# Tuning a helical minibinder against a DUF1844 protein

The target is a bacterial protein containing DUF1844, a domain of unknown function. The site is a mostly helical surface, with hydrophobic side chains in the middle, charged ones around the rim and a short loop at one end.

Target sequence: MAADNTAKTIAASRELQKRVGTGEIDEKVVKKAQTVMDTNTVDFGPLARPYLTALTTAVAEARKVPGVMDKQTVETLSVPIMNLKANAATFNYSLISGLTGVVLTFIESHEKPGRKTLQVVELLNKTIMLLVARKMTGDGGEIGNALQKAFKDVCRWCIEKEA

The starting binder, with three helices and 81 residues: MEDEDEEIEEYIEILEKLAERAEKLIKKVKKKHGGDPEDFLFSIKEMMEKLLEKQRNKPKNLEEAIVILIIFVYMLEIFLD

Structure prediction before any mutation:
Amino acid sequence: MAADNTAKTIAASRELQKRVGTGEIDEKVVKKAQTVMDTNTVDFGPLARPYLTALTTAVAEARKVPGVMDKQTVETLSVPIMNLKANAATFNYSLISGLTGVVLTFIESHEKPGRKTLQVVELLNKTIMLLVARKMTGDGGEIGNALQKAFKDVCRWCIEKEA
Amino acid sequence: MEDEDEEIEEYIEILEKLAERAEKLIKKVKKKHGGDPEDFLFSIKEMMEKLLEKQRNKPKNLEEAIVILIIFVYMLEIFLD
Repeated sequence: MAADNTAKTIAASRELQKRVGTGEIDEKVVKKAQTVMDTNTVDFGPLARPYLTALTTAVAEARKVPGVMDKQTVETLSVPIMNLKANAATFNYSLISGLTGVVLTFIESHEKPGRKTLQVVELLNKTIMLLVARKMTGDGGEIGNALQKAFKDVCRWCIEKEA
Repeated sequence: MEDEDEEIEEYIEILEKLAERAEKLIKKVKKKHGGDPEDFLFSIKEMMEKLLEKQRNKPKNLEEAIVILIIFVYMLEIFLD
């Protein structure tokens, strides 16, 4: 059974996250620890699930109110995405970290986030669920770069339509 | 092995069906929005063609290709809502 190894790996991951939160000097240590985490079969899925659930709930709640989302509603979306980004980087899900970064930049720069912004956030949530379910770690190479470009293009289109 | 060949053929069939769905969605998006967002649609089509070509040469990555096409289908559906 992998349950005992998973618990041990989760504990090590939490200790690493504390070190990341203490400053930039620890970035080289974080990078080396991420490499070790990859070889220890650490599973990102259980760590991601609460944030994916929170994001699913936030999308459903935001969909109830028509029009441009207020700042509080946007925060209910952006906070889980920020946590997914931070945890994905720690566990060698570089593609997820990149995609969450693209969407966060889009949300931050968007002055009138409406229904299409919500659809992009829902797309991100579904994308992360699929990548985690298939354990697609790393940056995805050429295909991963194309996926990030596609997300950038969709985000750009949404800003244009919601301007 | 026969089991491995059958699994590969099933994944290729799924991949081809997803590509057909994506092509139909591209046509619908073009019809609904005209030239907007033509650059995005062209980029998706080109990447899809590269993805299918890569799998014919390296079938080991069939599951990853399927995941990527599903994501492309989701992206295309955003434009139809």

All structures and binding effects here come from computer prediction, with no laboratory measurement behind them. Mutations are always in the binder, and residues numbered above 81 always belong to the target. Each candidate is built on the current lead and compared with it.

## Helix 3 and the central surface

The first candidate combines Ser43Glu, Met47Leu, Ile71Phe and Asp81Glu, and its predicted binding is much weaker. Ile71 originally rests against target Thr127, Leu130 and Leu147, and Met47 against Ala146, but the mutant cannot be placed reliably. A phenyl ring may crowd position 71, though any of the mutations could be responsible.

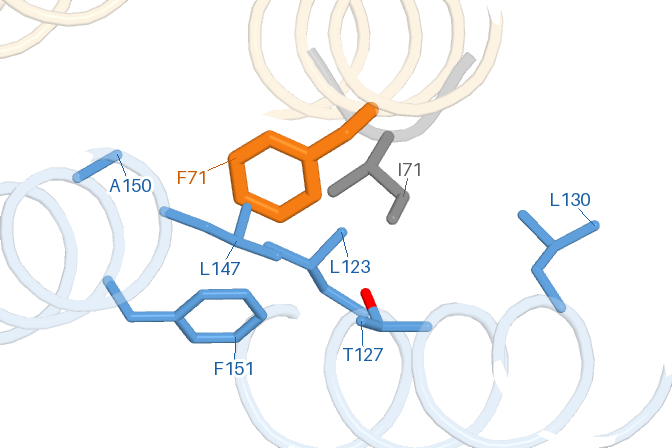
Ile71Phe overlaid on the earlier pose near target Thr127, Leu130 and Leu147, with the old side chain gray, the new one orange and target residues blue. Dashes in these pictures mark polar contacts in a single prediction; the text goes by what most predictions agree on, which may be fewer bonds.

Ile70Phe is expected to hurt. Isoleucine packs against target Leu130, whereas phenylalanine only grazes it in a shifted pose. A new salt bridge from binder Lys54 to Glu142 apparently fails to compensate.

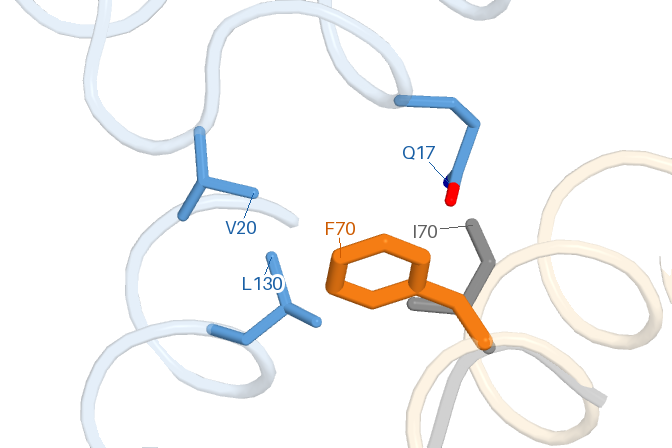
Ile70Phe with target Gln17, Val20 and Leu130, the old binder overlaid on the new pose.

Ile68Asp is predicted to be very harmful. Ile68 lies against target Ile143, and with aspartate no dependable pose emerges. The likely cost is stripping water from a charge in hydrophobic surroundings.

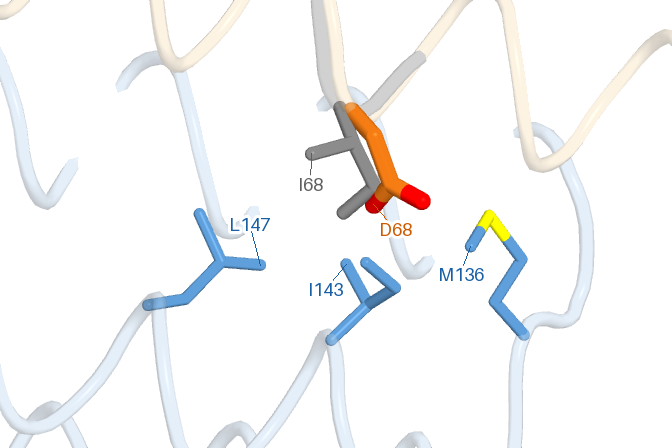
Ile68Asp beside target Met136, Ile143 and Leu147.

With Ile68Met, predicted binding is stronger, and this becomes the current lead. Methionine keeps the Ile143 contact and also reaches Leu147, suggesting that a longer, flexible nonpolar chain fills the space better. The pose adjusts, and binder Glu63 gains a salt bridge to Arg134.

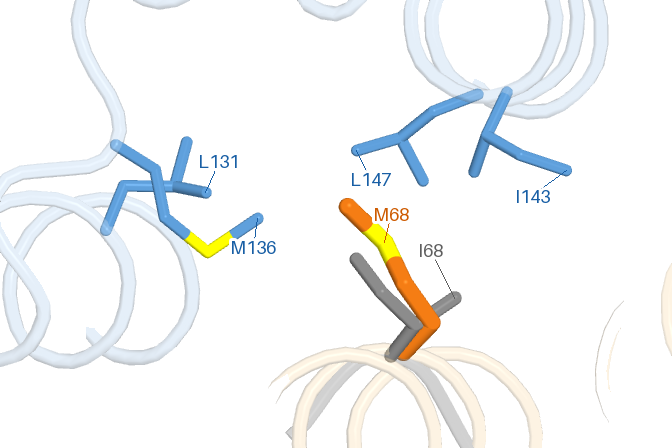
Ile68Met among target Met136, Ile143 and Leu147, the old binder overlaid on the new pose.

## Helix 1 and the rim

Together, Tyr11Leu, Arg21Glu and His33Phe are predicted to be harmful. Tyr11 and Arg21 lose faint contacts with target Lys32 and Gly23, while phenylalanine sits on Trp157 as histidine does. These small differences offer no clear explanation.

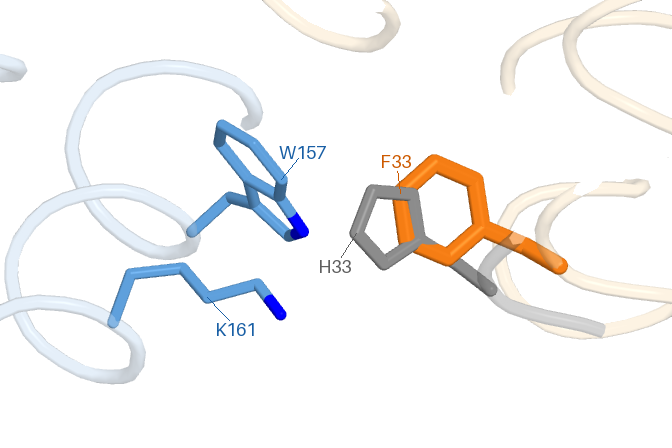
His33Phe near target Trp157 and Lys161.

Glu63Thr weakens predicted binding. Short, neutral threonine only brushes target Arg134, where glutamate forms a salt bridge, and the pose moves. That charge pair probably helps hold this end of helix 3.

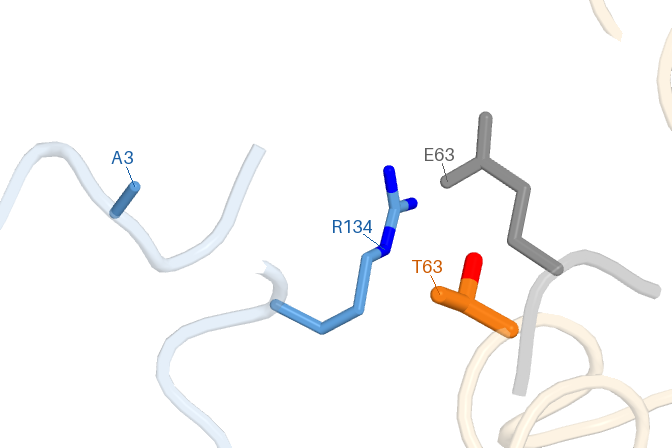
Glu63Thr with target Ala3 and Arg134.

The combination of Tyr11Val, Lys17Glu, Asp36His and Tyr74Phe is expected to hurt badly. Histidine loses Asp36's hydrogen bond to Trp157 and salt bridge to Lys161, and binder position 17 lets go of target Val20. In the altered pose, Phe74 retains Lys126 and adds Leu123. No single mutation can be blamed.

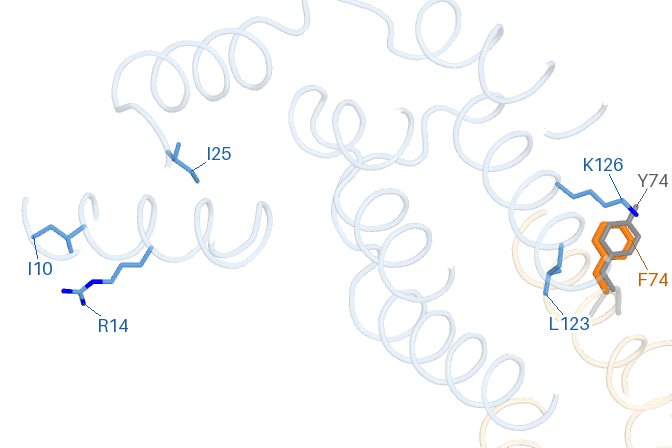
Tyr74Phe beside target Leu123 and Lys126.

Glu7Asp, Asp36Leu and Pro37Ser leave predicted binding about the same, so the current lead stays. Leu36 trades aspartate's polar bonds for packing on Trp157 and removes a like charge near Glu160. Positions 7 and 37 make no lasting contact, while binder Met47 gains Glu142 and Ile143 as the pose shifts. Asp36's bonds therefore seem replaceable.

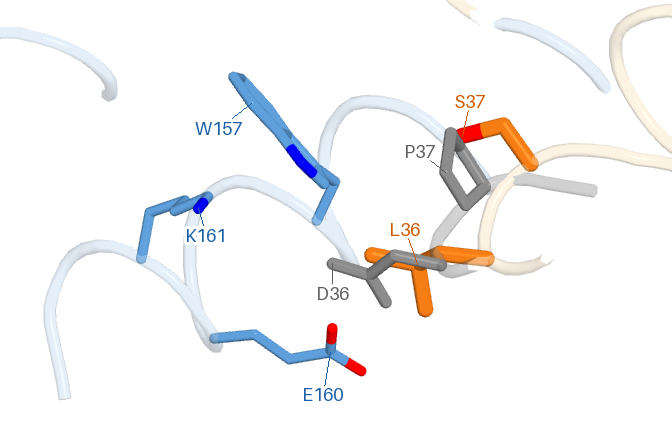
Asp36Leu and Pro37Ser near target Trp157, Glu160 and Lys161.

## The core and its flanks

Ile71Leu makes predicted binding much weaker. Leucine touches the same Thr127, Leu130 and Leu147, but the binder shifts and Asp36 loses its hydrogen bond to Trp157. The contacts hardly explain so large a drop. Shape may matter, since isoleucine branches at the beta carbon and leucine one carbon farther out.

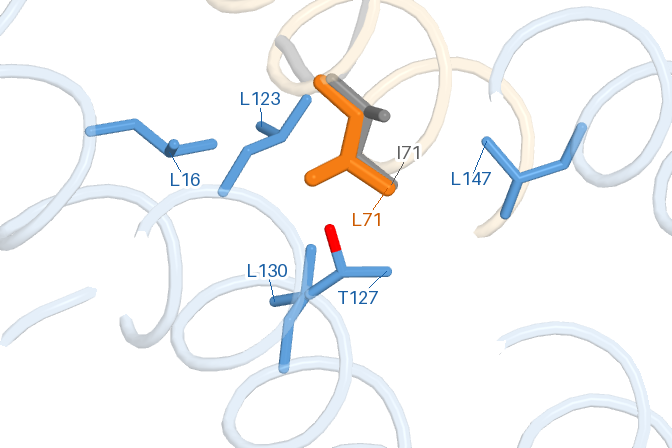
Ile71Leu among target Leu123, Thr127, Leu130 and Leu147.

Arg21Thr is predicted to be harmless but brings no gain, and is not kept. It removes only a glancing contact with target Gly23, which presumably contributes little.

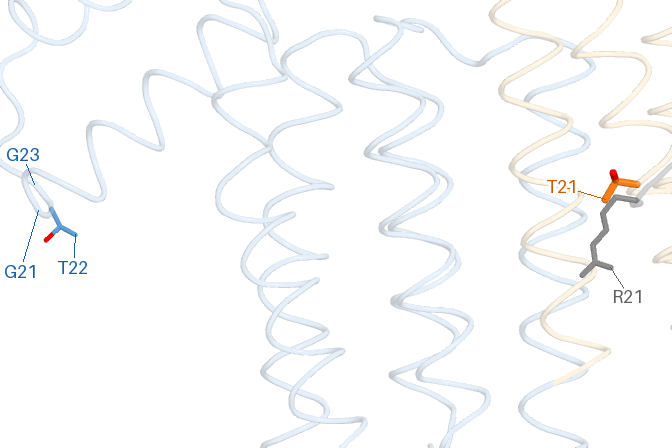
Arg21Thr near target Gly21, Thr22 and Gly23.

Lys60Arg is expected to help and joins the current lead. Lysine has no stable partner, whereas arginine hydrogen-bonds to the backbone of target Arg134 and Lys135. Its guanidinium group is well suited to exposed carbonyls where a helix ends. In the adjusted pose, binder Met47 packs on Ile143, and Phe72 and Met75 on Leu147.

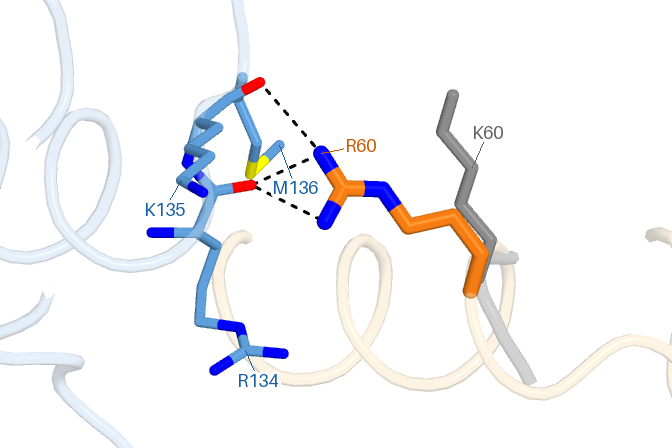
Lys60Arg beside target Arg134, Lys135 and Met136, the old binder overlaid on the new pose.

The next candidate carries Pro37Leu, Lys54Met, Tyr74Asp and Met75Leu. Predicted binding is stronger, and all four go forward. Asp74 gives up tyrosine's packing on Leu123 but forms a salt bridge with Lys126. Leu75 exchanges Leu147 for Val154 while keeping Leu123, Ala150 and Phe151. Leu37 skims Trp157, Met54 stays clear of the target, and Asp36 loses its Lys161 bridge as the pose moves. The new charge pair and repacking are plausible causes, though neither is tested alone.

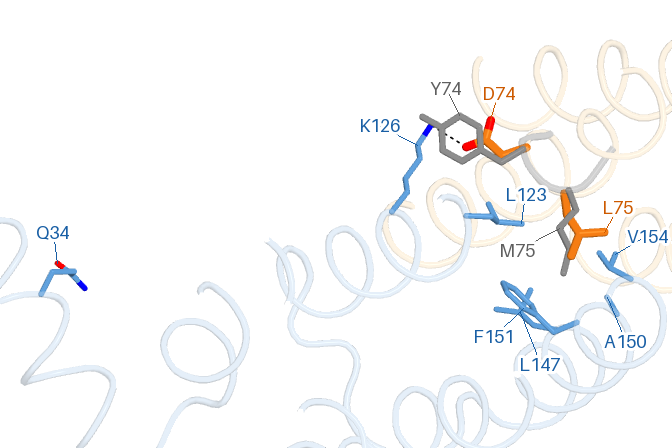
Met75Leu and Tyr74Asp with target Leu123, Lys126, Phe151 and Val154.

Ile71Val is predicted to be harmless, leaving the current lead in place. Valine drops Leu130 but keeps Thr127 and Leu147. It shares isoleucine's beta branch, which may explain why it is tolerated where leucine, in an earlier background, is not.

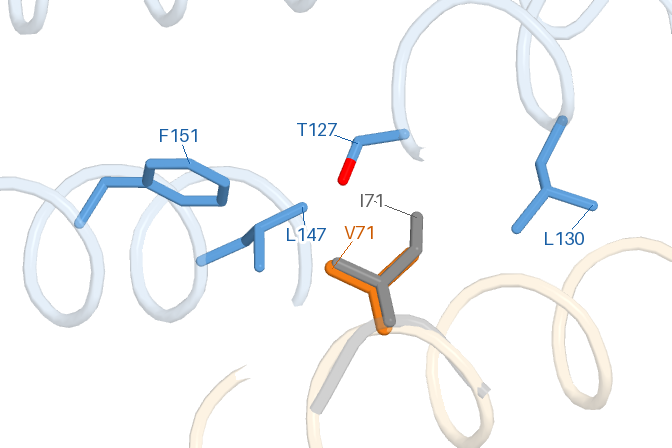
Ile71Val with target Thr127, Leu130 and Leu147, the old binder overlaid on the new pose.

Phe72Val barely changes predicted binding and is not adopted. The ring's contacts with target Ala146 and Leu147 vanish, as does Met68's with Leu147, while binder Phe40 regains Val154. The ring appears dispensable here.

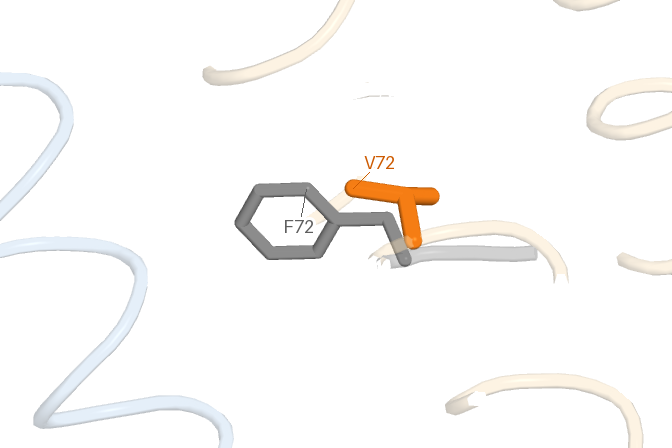
Phe72Val, the old binder overlaid on the new pose, with no target residue close enough to draw.

## Helix 2 and the Trp157 end

Gly35Asn, Leu37His, Lys50Ile and Phe79Ile are collectively expected to hurt. Ile50 forfeits lysine's salt bridge to Glu142, although His37 gains a hydrogen bond to Asp153. Ile79 keeps phenylalanine's partners, Val154 and Trp157, and Asn35 finds none. The lost bridge is one suspect, but the whole pose also shifts.

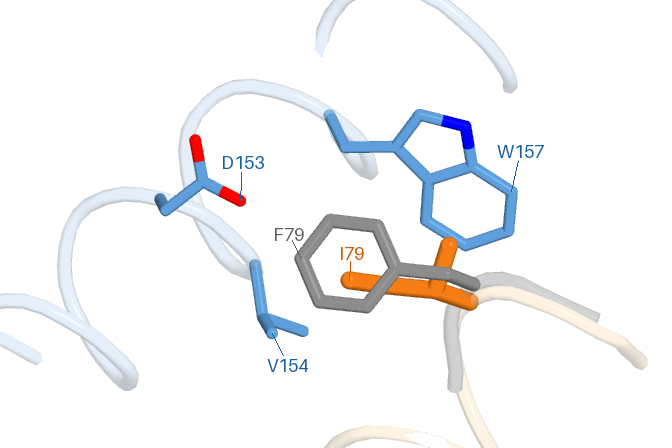
Phe79Ile near target Asp153, Val154 and Trp157, the old binder overlaid on the new pose.

For His33Phe with Glu64Ile and Phe79Trp, predicted binding is weaker. Positions 33 and 64 stay on Trp157 and Met136 respectively. Tryptophan extends position 79's reach to Asp153, while binder Phe72 loses Ala146. Its bulk may fit poorly, but His33Phe now features in two weaker candidates and is also suspect.

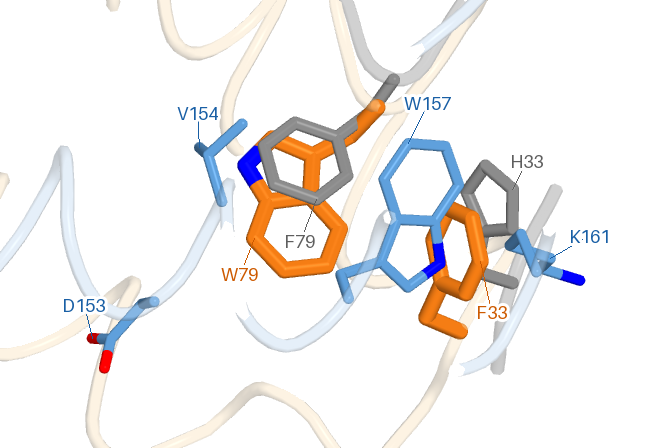
Phe79Trp and His33Phe around target Asp153, Val154 and Trp157.

Met47Gln, Glu64Ile and Phe79Ile together are predicted to be helpful and enter the current lead. Each keeps its partners: Ile143 and Ala146 for Gln47, Met136 for Ile64, and Val154 and Trp157 for Ile79. Elsewhere, Phe40 recovers Val154 and Arg60 its backbone hydrogen bonds, while some packing by Met68, Asp74 and Ile78 is lost. Isoleucine plausibly suits nonpolar Met136 better than glutamate, but both isoleucine mutations also occur in weaker candidates, so credit belongs to the combination.

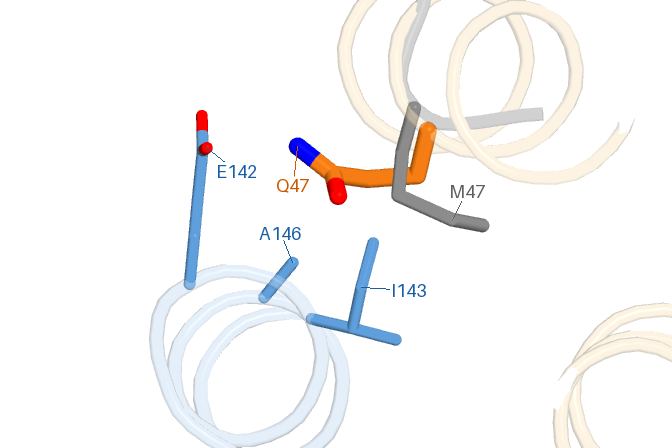
Met47Gln beside target Glu142, Ile143 and Ala146.

With Asp36Glu, Lys50Ile and Ile71Val, predicted binding is essentially unchanged, and none is kept. Glu36 reaches Lys161, unlike the current lead's aspartate, but also nears negatively charged Glu160. Ile50 swaps the Glu142 bridge for packing on Ile143, and Val71 adds Leu123. Gains and losses may cancel, so the Lys50 bridge does not look essential.

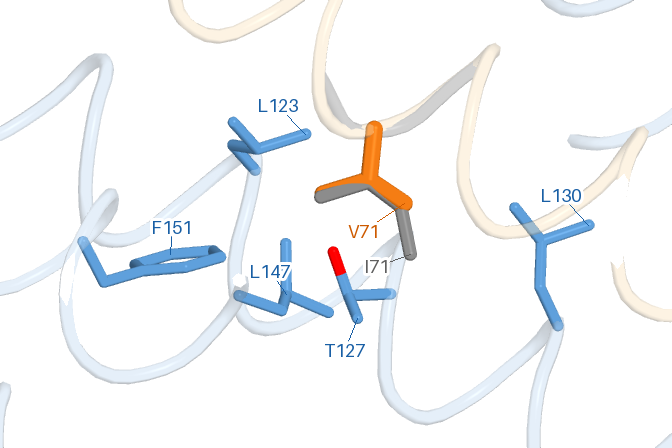
Ile71Val among target Leu123, Thr127, Leu147 and Phe151, the old binder overlaid on the new pose.

## The whole interface

The best design carries Pro37Leu, Met47Gln, Lys54Met, Lys60Arg, Glu64Ile, Ile68Met, Tyr74Asp, Met75Leu and Phe79Ile. Its predicted binding is far stronger than the starting binder's, with a confidently modelled interface.

Its sequence: MEDEDEEIEEYIEILEKLAERAEKLIKKVKKKHGGDLEDFLFSIKEQMEKLLEMQRNKPRNLEIAIVMLIIFVDLLEIILD

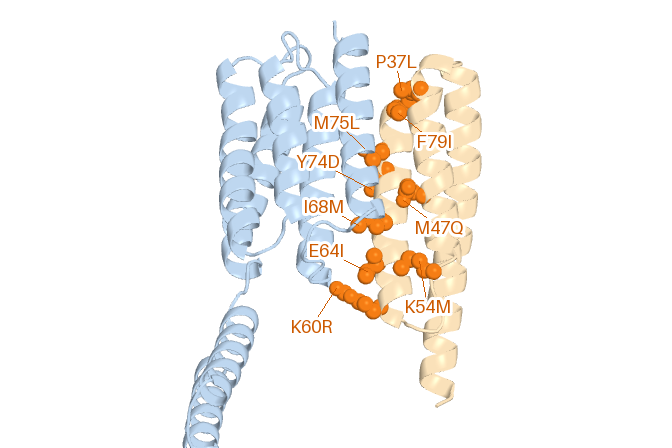
The final complex, with the target pale blue, the binder pale orange and side chains that differ from the start as orange spheres.

The predictions favor a hydrophobic stripe along binder helix 3. Position 68 prefers methionine against target Ile143 and Leu147, and position 71 a beta-branched isoleucine or valine against Thr127 and Leu147. Leu75 and Ile79 continue the stripe across Phe151, Val154 and Trp157, although their support comes only from combined mutations.

At the rim, the predictions favor arginine at 60 for the target backbone at Arg134 and Lys135, and glutamate at 63 for Arg134's charge. Aspartate at 74, opposite Lys126, is a reasonable but less certain choice. Positions 21, 36 and 72 look more forgiving.

Avoid aspartate at 68, leucine at 71, phenylalanine at 70 and threonine at 63. Aromatic replacements at 33, 71 and 79 also deserve caution, though none is tested alone. This surface seems to reward matching side-chain shape in the middle and complementary polar groups at the edges.